What a nanobody needs to bind a bacterial WD40-like beta propeller

The target is a bacterial WD40-like beta propeller repeat protein, with this sequence: MKKQNSKENESITIDNPYLGQKPPGSTPEVFAPGMVSTEHRDLSGFFTPDMKEFYFTRKDLETGKWSLIVFKYENSQWQKSVVGPRVGRPIIAPDGKTMHLGRDYMKRTNTGWSEVKSLGPMFNREDWGIMRLSSSTKGTYVFDDYKSNDVIRISTLKNGKREEPRLLGKEINTGKYTAHPFIAPDESYLIWDSERDGGYGKSDLYISFRQNDGSWGAAINMGDKINTTFGESGGYVTPDGKYLFYNSGDLENKDIFWVDAQVIENLKHK

The binder is a nanobody of 114 residues, which starts as: QVQLVESGGGLVQAGGSLRLSCAASGSILNDNDVGWYRQAPGKQRELVAAILVFGDKDYADSVKGRFTLSRDNAKNTVYLQMNSLKPEDTAVYYCNVLYKSNYWGQGTQVTVSS

Co-folded model of the target and the binder:
């Protein structure tokens, strides 16, 4: 008898997880060549919390159109379909019931996803350009704003009420092209991309760990195994906590990469 | 047939600035990723800056920190602000929708004197 007690704490197990791909170690690899990474431009991959759906965005290089694509695990097979046109830079909330689409969102329904809905006037402002909005389990939002010279803002819930967004501090908002934040579900860390002095190329992935006093710690470059002379963007950690996903490459040849999330623990312990 | 019109080039002293404009009829610039390319005499056309329809921007290493893209959707126009110009930036500059386009406009000449 295996040790997992399925009566109270059911874990989700599938026979060929991660689209049947062999997981990487500490050296990043292109994710799912031929399935996800193709001659088209394939970006922004994420899993639902049950690990049974993988979403990503594709620009068809023959038509120029961006689509949201899903692989769903059904009958021990990963089945591909098109969800619809791409909106913003999509990412799923920790509960799996909201897909964030920048300043917009979709809600999970019995048959798929709702129509695209606005987050309303607090976020849907003409003077802000939100590409990615990421959320924690507590309902904290972190999001970028390319129209304000590339900054990241945060909005918390306090007593069930959405706080007005505010700029994050200089630990985060230093450098150029600051964008694409990912907040850990438990808020223990924040990942983003930026071009900073001392980096490895264009944009690099950076991480900041939440401090005991609730502040964000110093920005840490995620290292030269992940960050290359190309641009790295859109860091994301799978809901099972095991893999870091991100985009890497030049503007014409970007792909989705993945690597063991052990890098995060290593950087936390210095 | 879609027409993309580049403008704003000229002769400028090294260290100077120019702002290039890319305009088109209809909504094609608003609906697509747009790139700025340049072609110096005797060289191939190279992508130097791109702005995606979703707001992401990227730049060639040779121009990063000096060139800035922006998009004005109300005017259906994309701009390339070029600061701290160097003689190496001398080229004809073209805009186009990104990838798989066979159409090119006349371009706009940028000449940077030392």
């Amino acid at each position: 008898m295996k040790k997992q007690n399925s009566k109270e704490n059911e874990s989700i197990t599938i026979d060929n997880p991660y689209l049947g791909q062999k997981p990487p170690g500490s050296t990043p690899e292109v994710f799912a060549p031929g399935m996800v990474s193709t001659e088209h431009r394939d970006l922004s991959g994420f899993f639902t919390p049950d690990m049974k759906e993988f979403y990503f965005t594709r620009k068809d290089l023959e038509t120029g159109k961006w689509s949201l694509i899903v692989f769903k695990y059904e009958n021990s097979q990963w089945q591909k379909s098109v969800v619809g046109p791409r909106v913003g830079r999509p990412i799923i909330a920790p509960d799996g019931k909201t897909m964030h689409l920048g300043r917009d969102y979709m809600k999970r329904t019995n048959t798929g996803w709702s129509e695209v809905k606005s987050l309303g006037p607090m976020f849907n402002r003409e003077d802000w350009g939100i590409m990615r909005l990421s959320s924690s389990t507590k309902g904290t939002y972190v999001f970028d704003d390319y129209k304000s010279n590339d900054v990241i803002r945060i909005s918390t819930l306090k007593n069930g009420k959405r706080e007005e967004p505010r700029l994050l501090g200089k630990e985060i908002n230093t450098g150029k092209y600051t964008a694409h934040p990912f907040i850990a579900p438990d808020e223990s860390y924040l990942i983003w991309d930026s071009e900073r002095d001392g980096g490895y190329g264009k944009s690099d992935l950076y991480i900041s760990f939440r401090q005991n006093d609730g502040s964000w710690g110093a920005a840490i470059n995620m290292g030269d195994k992940i960050n290359t002379t190309f641009g790295e963007s859109g860091g994301y950690v799978t809901p099972d906590g095991k893999y870091l996903f991100y985009n890497s490459g030049d503007l014409e040849n970007k792909d989705i990469f993945w690597v063991d999330a052990q890098v995060i623990e290593n950087l936390k312990h210095k | 047939q879609v027409q993309l019109v580049e403008s704003g080039g000229g002769l400028v002293q090294a260290g100077g600035s120019l702002r290039l404009s890319c305009a088109a009829s209809g909504s094609i610039l608003n609906d697509n990723d747009v790139g700025w390319y340049r072609q110096a005499p005797g060289k191939q056309r190279e992508l130097v800056a791109a702005i995606l329809v979703f707001g992401d921007k990227d730049y060639a290493d040779s121009v990063k920190g000096r060139f800035t893209l922006s998009r004005d959707n109300a005017k259906n126009t994309v701009y390339l602000q070029m600061n701290s110009l160097k003689p190496e930036d001398t080229a004809v500059y073209y805009c186009n929708v990104l990838y798989k386009s066979n159409y090119w406009g006349q371009g706009t000449q940028v000449t940077v004197s030392s």

Residues are numbered sequentially along each chain, without an antibody numbering scheme. Every structure and every gain or loss in binding described here comes from computation, not from experiment.

The site spans strands and loops of the target. It includes basic residues (R41, K59, R86, R89, K202), acidic ones (E62, D150, E195) and larger nonpolar or aromatic ones (W66, M131, Y146, Y177, L251). In the starting design, the binder's CDR1 touches target K59 and W66, its CDR2 extends from target W66 across to Y177 and L251, and its CDR3 rests on the target's 59–62 stretch. Each step makes one or more swaps in the best design so far and is compared with that design.

Step 1. The swap L52E, in CDR2, is predicted to be helpful. The leucine only grazes target W66, whereas the glutamate packs against that ring and forms salt bridges with target R41 and R86. The likely reason for the gain is that its methylene groups can lie along the tryptophan while its carboxylate reaches two positive charges. E52 is carried forward.

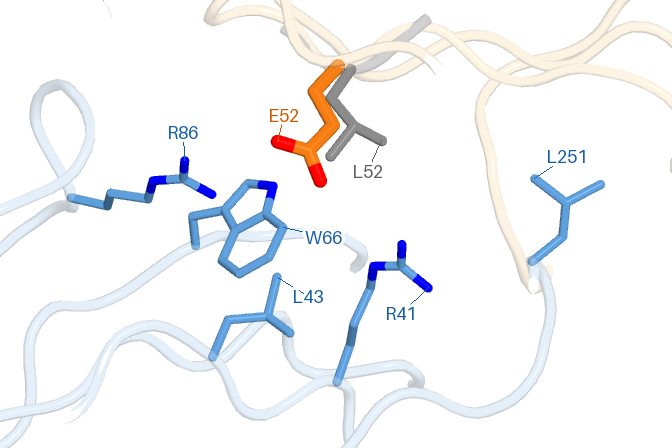
L52E near target R41, W66 and R86, with the old side chain in gray, the new one in orange and the target's residues in blue. Each close-up shows one of several predicted models, with close polar atoms joined by dashes; the text goes by what most predictions agree on, which may be fewer bonds.

Step 2. With E52D, the design ranks lower. Both salt bridges disappear, and the aspartate merely brushes target W66 and R86. Aspartate has the same charge as glutamate but is one methylene shorter, so this position seems to need reach as well as charge. E52 stays.

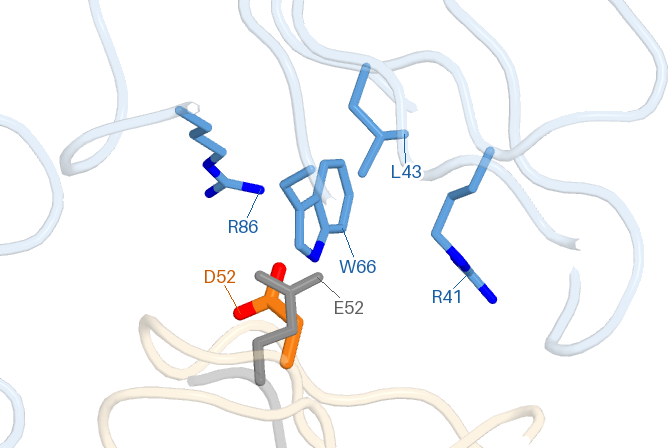
E52D with target R41, L43, W66 and R86.

Step 3. D33E in CDR1 and A50I in CDR2 are together computed to be strongly unfavorable. Binder D33 had formed a salt bridge with target K59 and both hydrogen-bonded to and packed on target W66, while A50 lightly touched target L251. The variant cannot be placed on the target with confidence, so there are no new contacts to read. Either larger side chain could be responsible, and neither is kept.

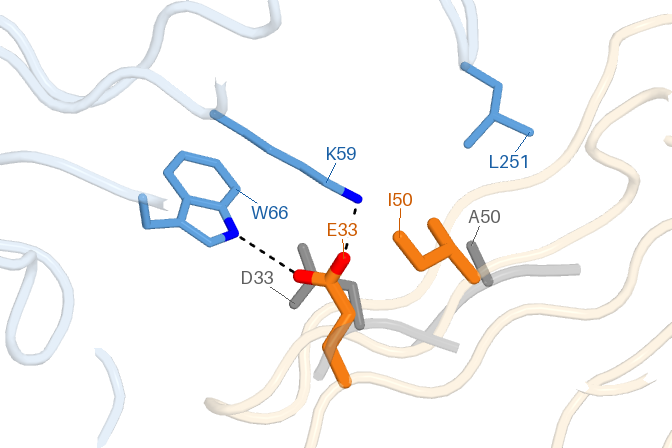
D33E and A50I with target K59, W66 and L251.

Step 4. The pair D31N in CDR1 and Y99I in CDR3 is predicted to be neutral. Binder position 31 has no consistent contact with the target in either form. At 99, the tyrosine's faint contact with target K59 and L61 gives way to isoleucine packing on target T63 and G64. This exchange brings no evident net gain, and the best design so far is unchanged.

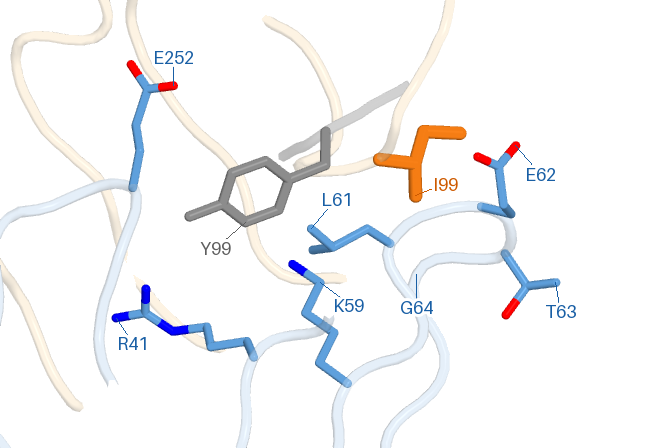
Y99I with target K59, L61, E62, T63 and G64.

Step 5. G55S, in CDR2, comes out behind in the prediction. The glycine sits lightly against target M131 and Y146, and the serine adds packing and a hydrogen bond to Y146. These contacts do not explain the loss. Glycine allows backbone angles that other residues find costly, and the loop may depend on that freedom. G55 is retained.

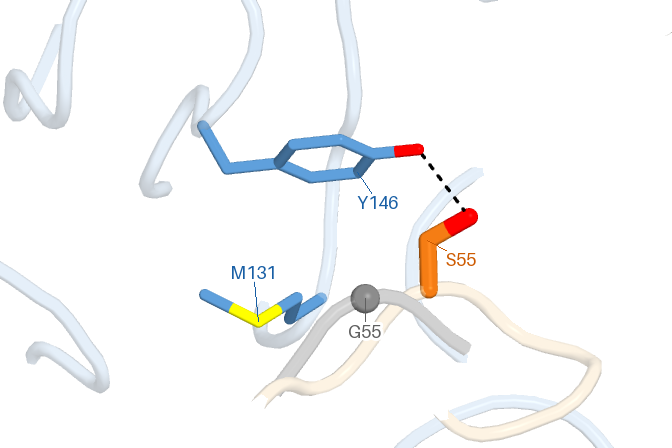
G55S beside target M131 and Y146.

Step 6. L98F, in CDR3, is predicted to be harmful. The leucine is just within reach of target K59, whereas the phenylalanine packs on target G64. The cause of the drop is unclear from the contacts, though a rigid ring may be awkward to fit into the loop as it stands. The swap is set aside.

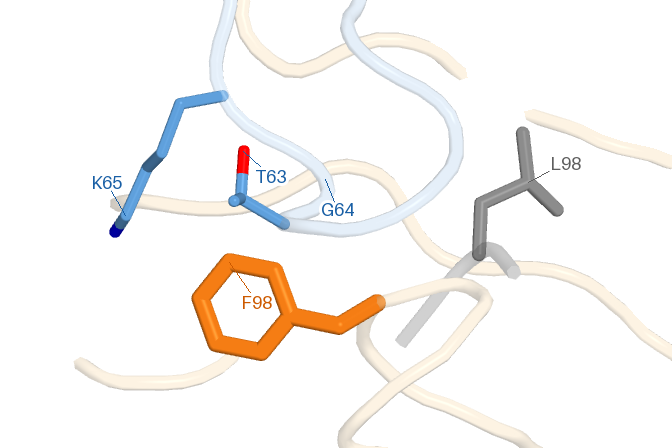
L98F near target T63, G64 and K65, with the old binder laid onto the new pose.

Step 7. The single swap D33Q ranks far lower. No reliable pose emerges once the aspartate that engaged target K59 and W66 is gone. Glutamine can still form hydrogen bonds, but it is longer and uncharged. With step 3, where a longer acid was present, this suggests that both the charge and the short length of aspartate may matter. D33 stays.

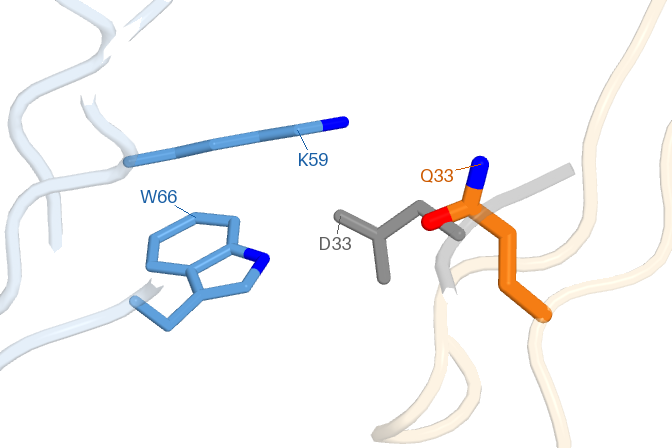
D33Q with target K59 and W66.

Step 8. Combining F54D and K57R, both in CDR2, is predicted to be beneficial. The phenylalanine had packed on target R86, V87 and G88; the aspartate instead forms salt bridges with target R86 and R89 and packs on M131. At binder position 57, a lysine that scarcely met target D150 becomes an arginine that pairs with it and lies against target Y146. Target R89 also gains contacts with binder E52 and D56, while binder D58 loses a salt bridge to target K254. Each new side chain faces an opposite charge, which plausibly explains the gain, but their shares cannot be separated. Both are carried forward.

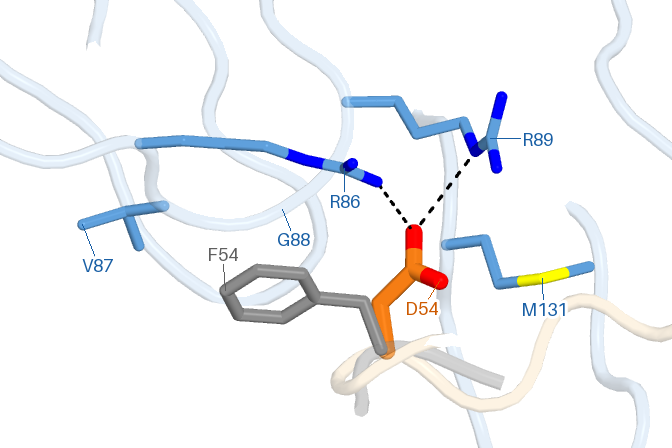
F54D with target R86, V87, G88, R89 and M131.

Step 9. When D33S and D56L are made together, the prediction is strongly deleterious. Binder D33 had held target K59 and W66, and binder D56, in CDR2, had paired with target R89 and packed on M131. Without these two acids, the modelled complex has no dependable pose. Step 7 shows that replacing D33 can do this alone, so little can be concluded about leucine at 56. Both swaps are dropped.

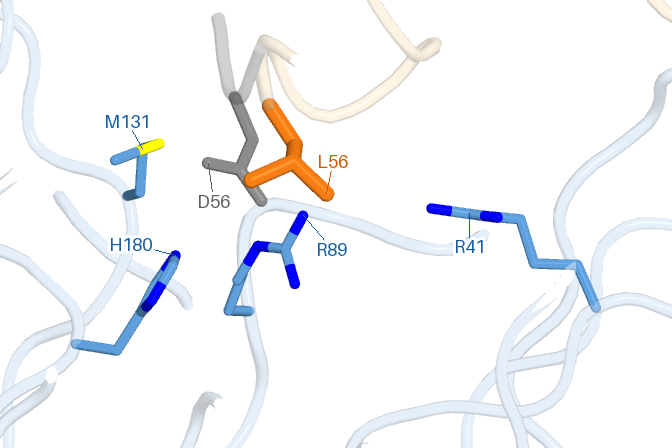
D56L near target R41, R89, M131 and H180, with the variant laid onto the earlier design's pose.

Step 10. E52I with R57K comes out far behind in the prediction. Binder E52 had bridged target R41, R86 and R89, and the isoleucine makes only glancing contact with target R41, W66 and R86. The lysine at 57 keeps the salt bridge to target D150 but gives up the packing on Y146. Binder D54 and D56 lose some packing too, although D58 gains a salt bridge to target K202. Removing the acid from the arginine cluster is probably the larger cost, but this pair does not isolate it. E52 and R57 remain.

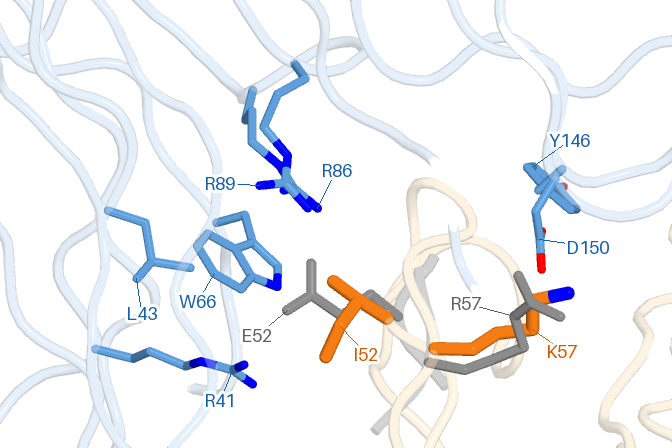
E52I and R57K with target R41, W66, R86, R89, Y146 and D150.

Step 11. D56S and L98Y are jointly computed to be unfavorable. The serine reduces the binder's salt bridge with target R89 to a hydrogen bond and no longer packs on target M131. The tyrosine packs on target T63, G64 and K65, replacing a backbone hydrogen bond between binder L98 and target K59. Elsewhere, binder D58 gains a salt bridge to target K254 and binder K64 packs on target K202. The weaker pairing with R89 or the ring at 98 could each contribute, and neither swap is adopted.

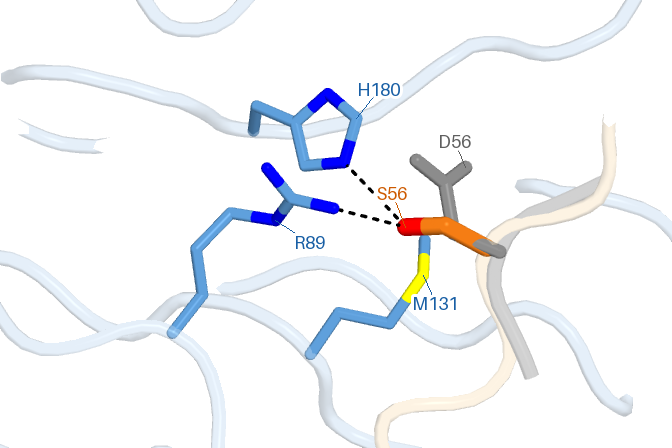
D56S with target R89, M131 and H180.

Step 12. The double swap D54Y and D56Y is predicted to be very harmful. Binder Y54 packs on target V87 and G88, and Y56 on target H180, but the aspartates' salt bridges to target R86 and R89 and their packing on M131 are gone. Aromatic bulk appears to be a poor substitute for negative charge beside these arginines. Both aspartates stay.

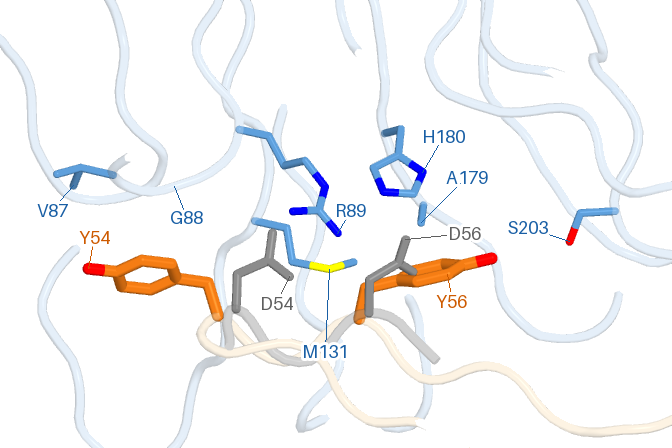
D54Y and D56Y with target V87, G88, R89, M131 and H180.

Step 13. With V53P in CDR2 and L98F and S101G in CDR3, the design ranks far higher. The proline packs on target W66, which the valine had only skimmed. The phenylalanine trades the backbone hydrogen bond to target K59 for packing along target E62, T63 and G64. Binder position 101 makes no lasting contact before or after. Nearby, binder Y99 now packs on target K65, and the backbones of binder K100 and target T63 form a hydrogen bond. Framework residue R71 of the binder also gains a backbone hydrogen bond with target Y146.

L98F alone ranked lower in step 6, so its effect may depend on its surroundings. Proline may stiffen CDR2, and glycine may let CDR3 settle against the target, but no single swap can be credited. All three are carried forward.

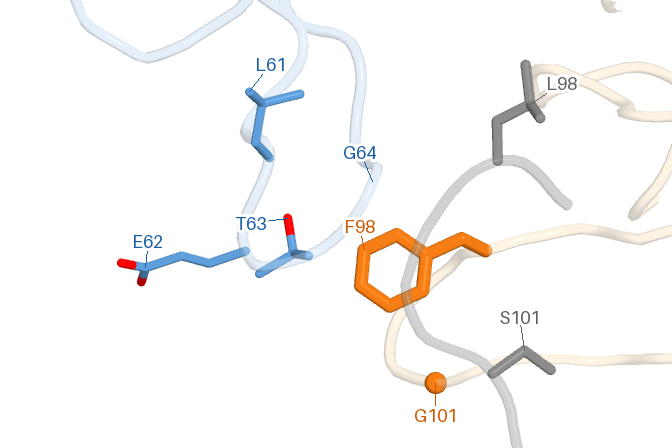
L98F and S101G near target L61, E62, T63 and G64, with the old binder laid onto the new pose.

Step 14. E52D, D54F and F98L together are predicted to be highly deleterious. The shorter acid at 52 loses all three salt bridges and only just reaches target R89. The phenylalanine at 54 packs on target W66, R86 and G88 but cannot replace the aspartate's two salt bridges. The leucine at 98 leaves target E62, T63 and G64 for a slight contact with K59. Binder R71 also loses its backbone hydrogen bonds with target Y146 and K147. The loss is probably shared among these changes, and none of the swaps is kept.

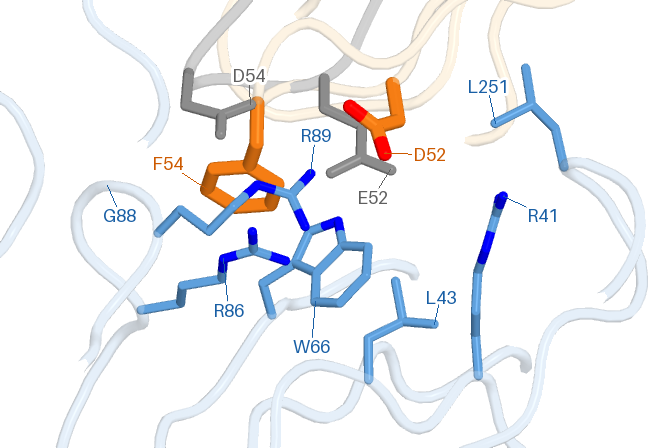
D54F and E52D with target R41, W66, R86, G88 and R89.

Step 15. On its own, E52G is computed to be strongly unfavorable. Glycine makes no stable contact, so the salt bridges to target R41, R86 and R89 and the packing on W66 all vanish. Binder R71 loses its hydrogen bond with target K147. Binder D72 is no longer close to the like-charged target E126, but any relief is evidently too small to compensate. This single swap supports reading E52 as an anchor, and the glutamate stays.

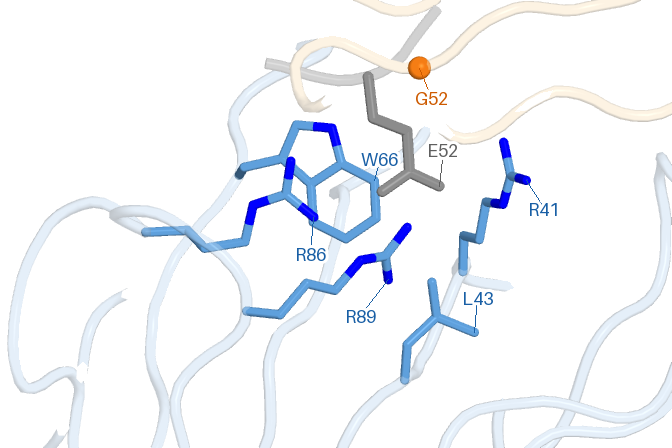
E52G with target R41, L43, W66, R86 and R89.

The best design overall comes from step 13 and carries L52E, V53P, F54D, K57R, L98F and S101G. It ranks far higher than the start, and its interface is predicted with confidence. Its sequence is: QVQLVESGGGLVQAGGSLRLSCAASGSILNDNDVGWYRQAPGKQRELVAAIEPDGDRDYADSVKGRFTLSRDNAKNTVYLQMNSLKPEDTAVYYCNVFYKGNYWGQGTQVTVSS

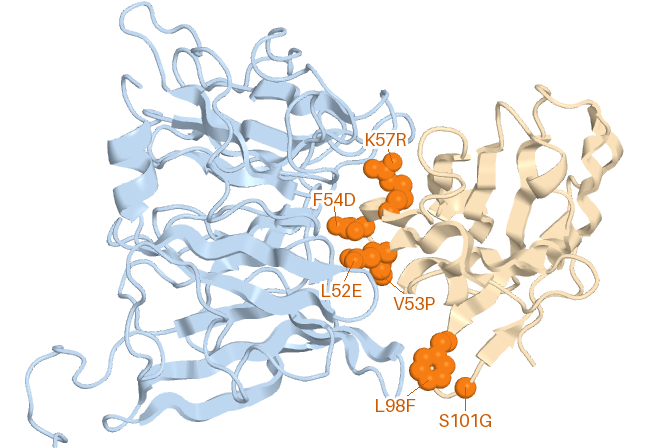
The whole final complex, with the target in pale blue, the binder in pale orange and the side chains that differ from the start as orange spheres.

Above all, the predictions favor acids of suitable length facing this target's basic residues. Binder position 52 does best with glutamate, which reaches target R41, R86 and R89 while lying on W66. Position 33 favors aspartate against target K59 and W66. Aspartates at 54 and 56 complete the pairing with target R86 and R89, and arginine at 57 suits target D150 and Y146, although the evidence for these three comes from combined swaps.

Around this charged core, the predictions favor keeping glycine at binder position 55 and taking P53, F98 and G101 as a set, with the proline on target W66 and CDR3 along target residues 62–65. They disfavor replacing D33, shortening or neutralizing E52, and putting aromatic rings in place of the CDR2 acids. An added contact, as with S55 or with F98 alone, is not enough to improve predicted binding.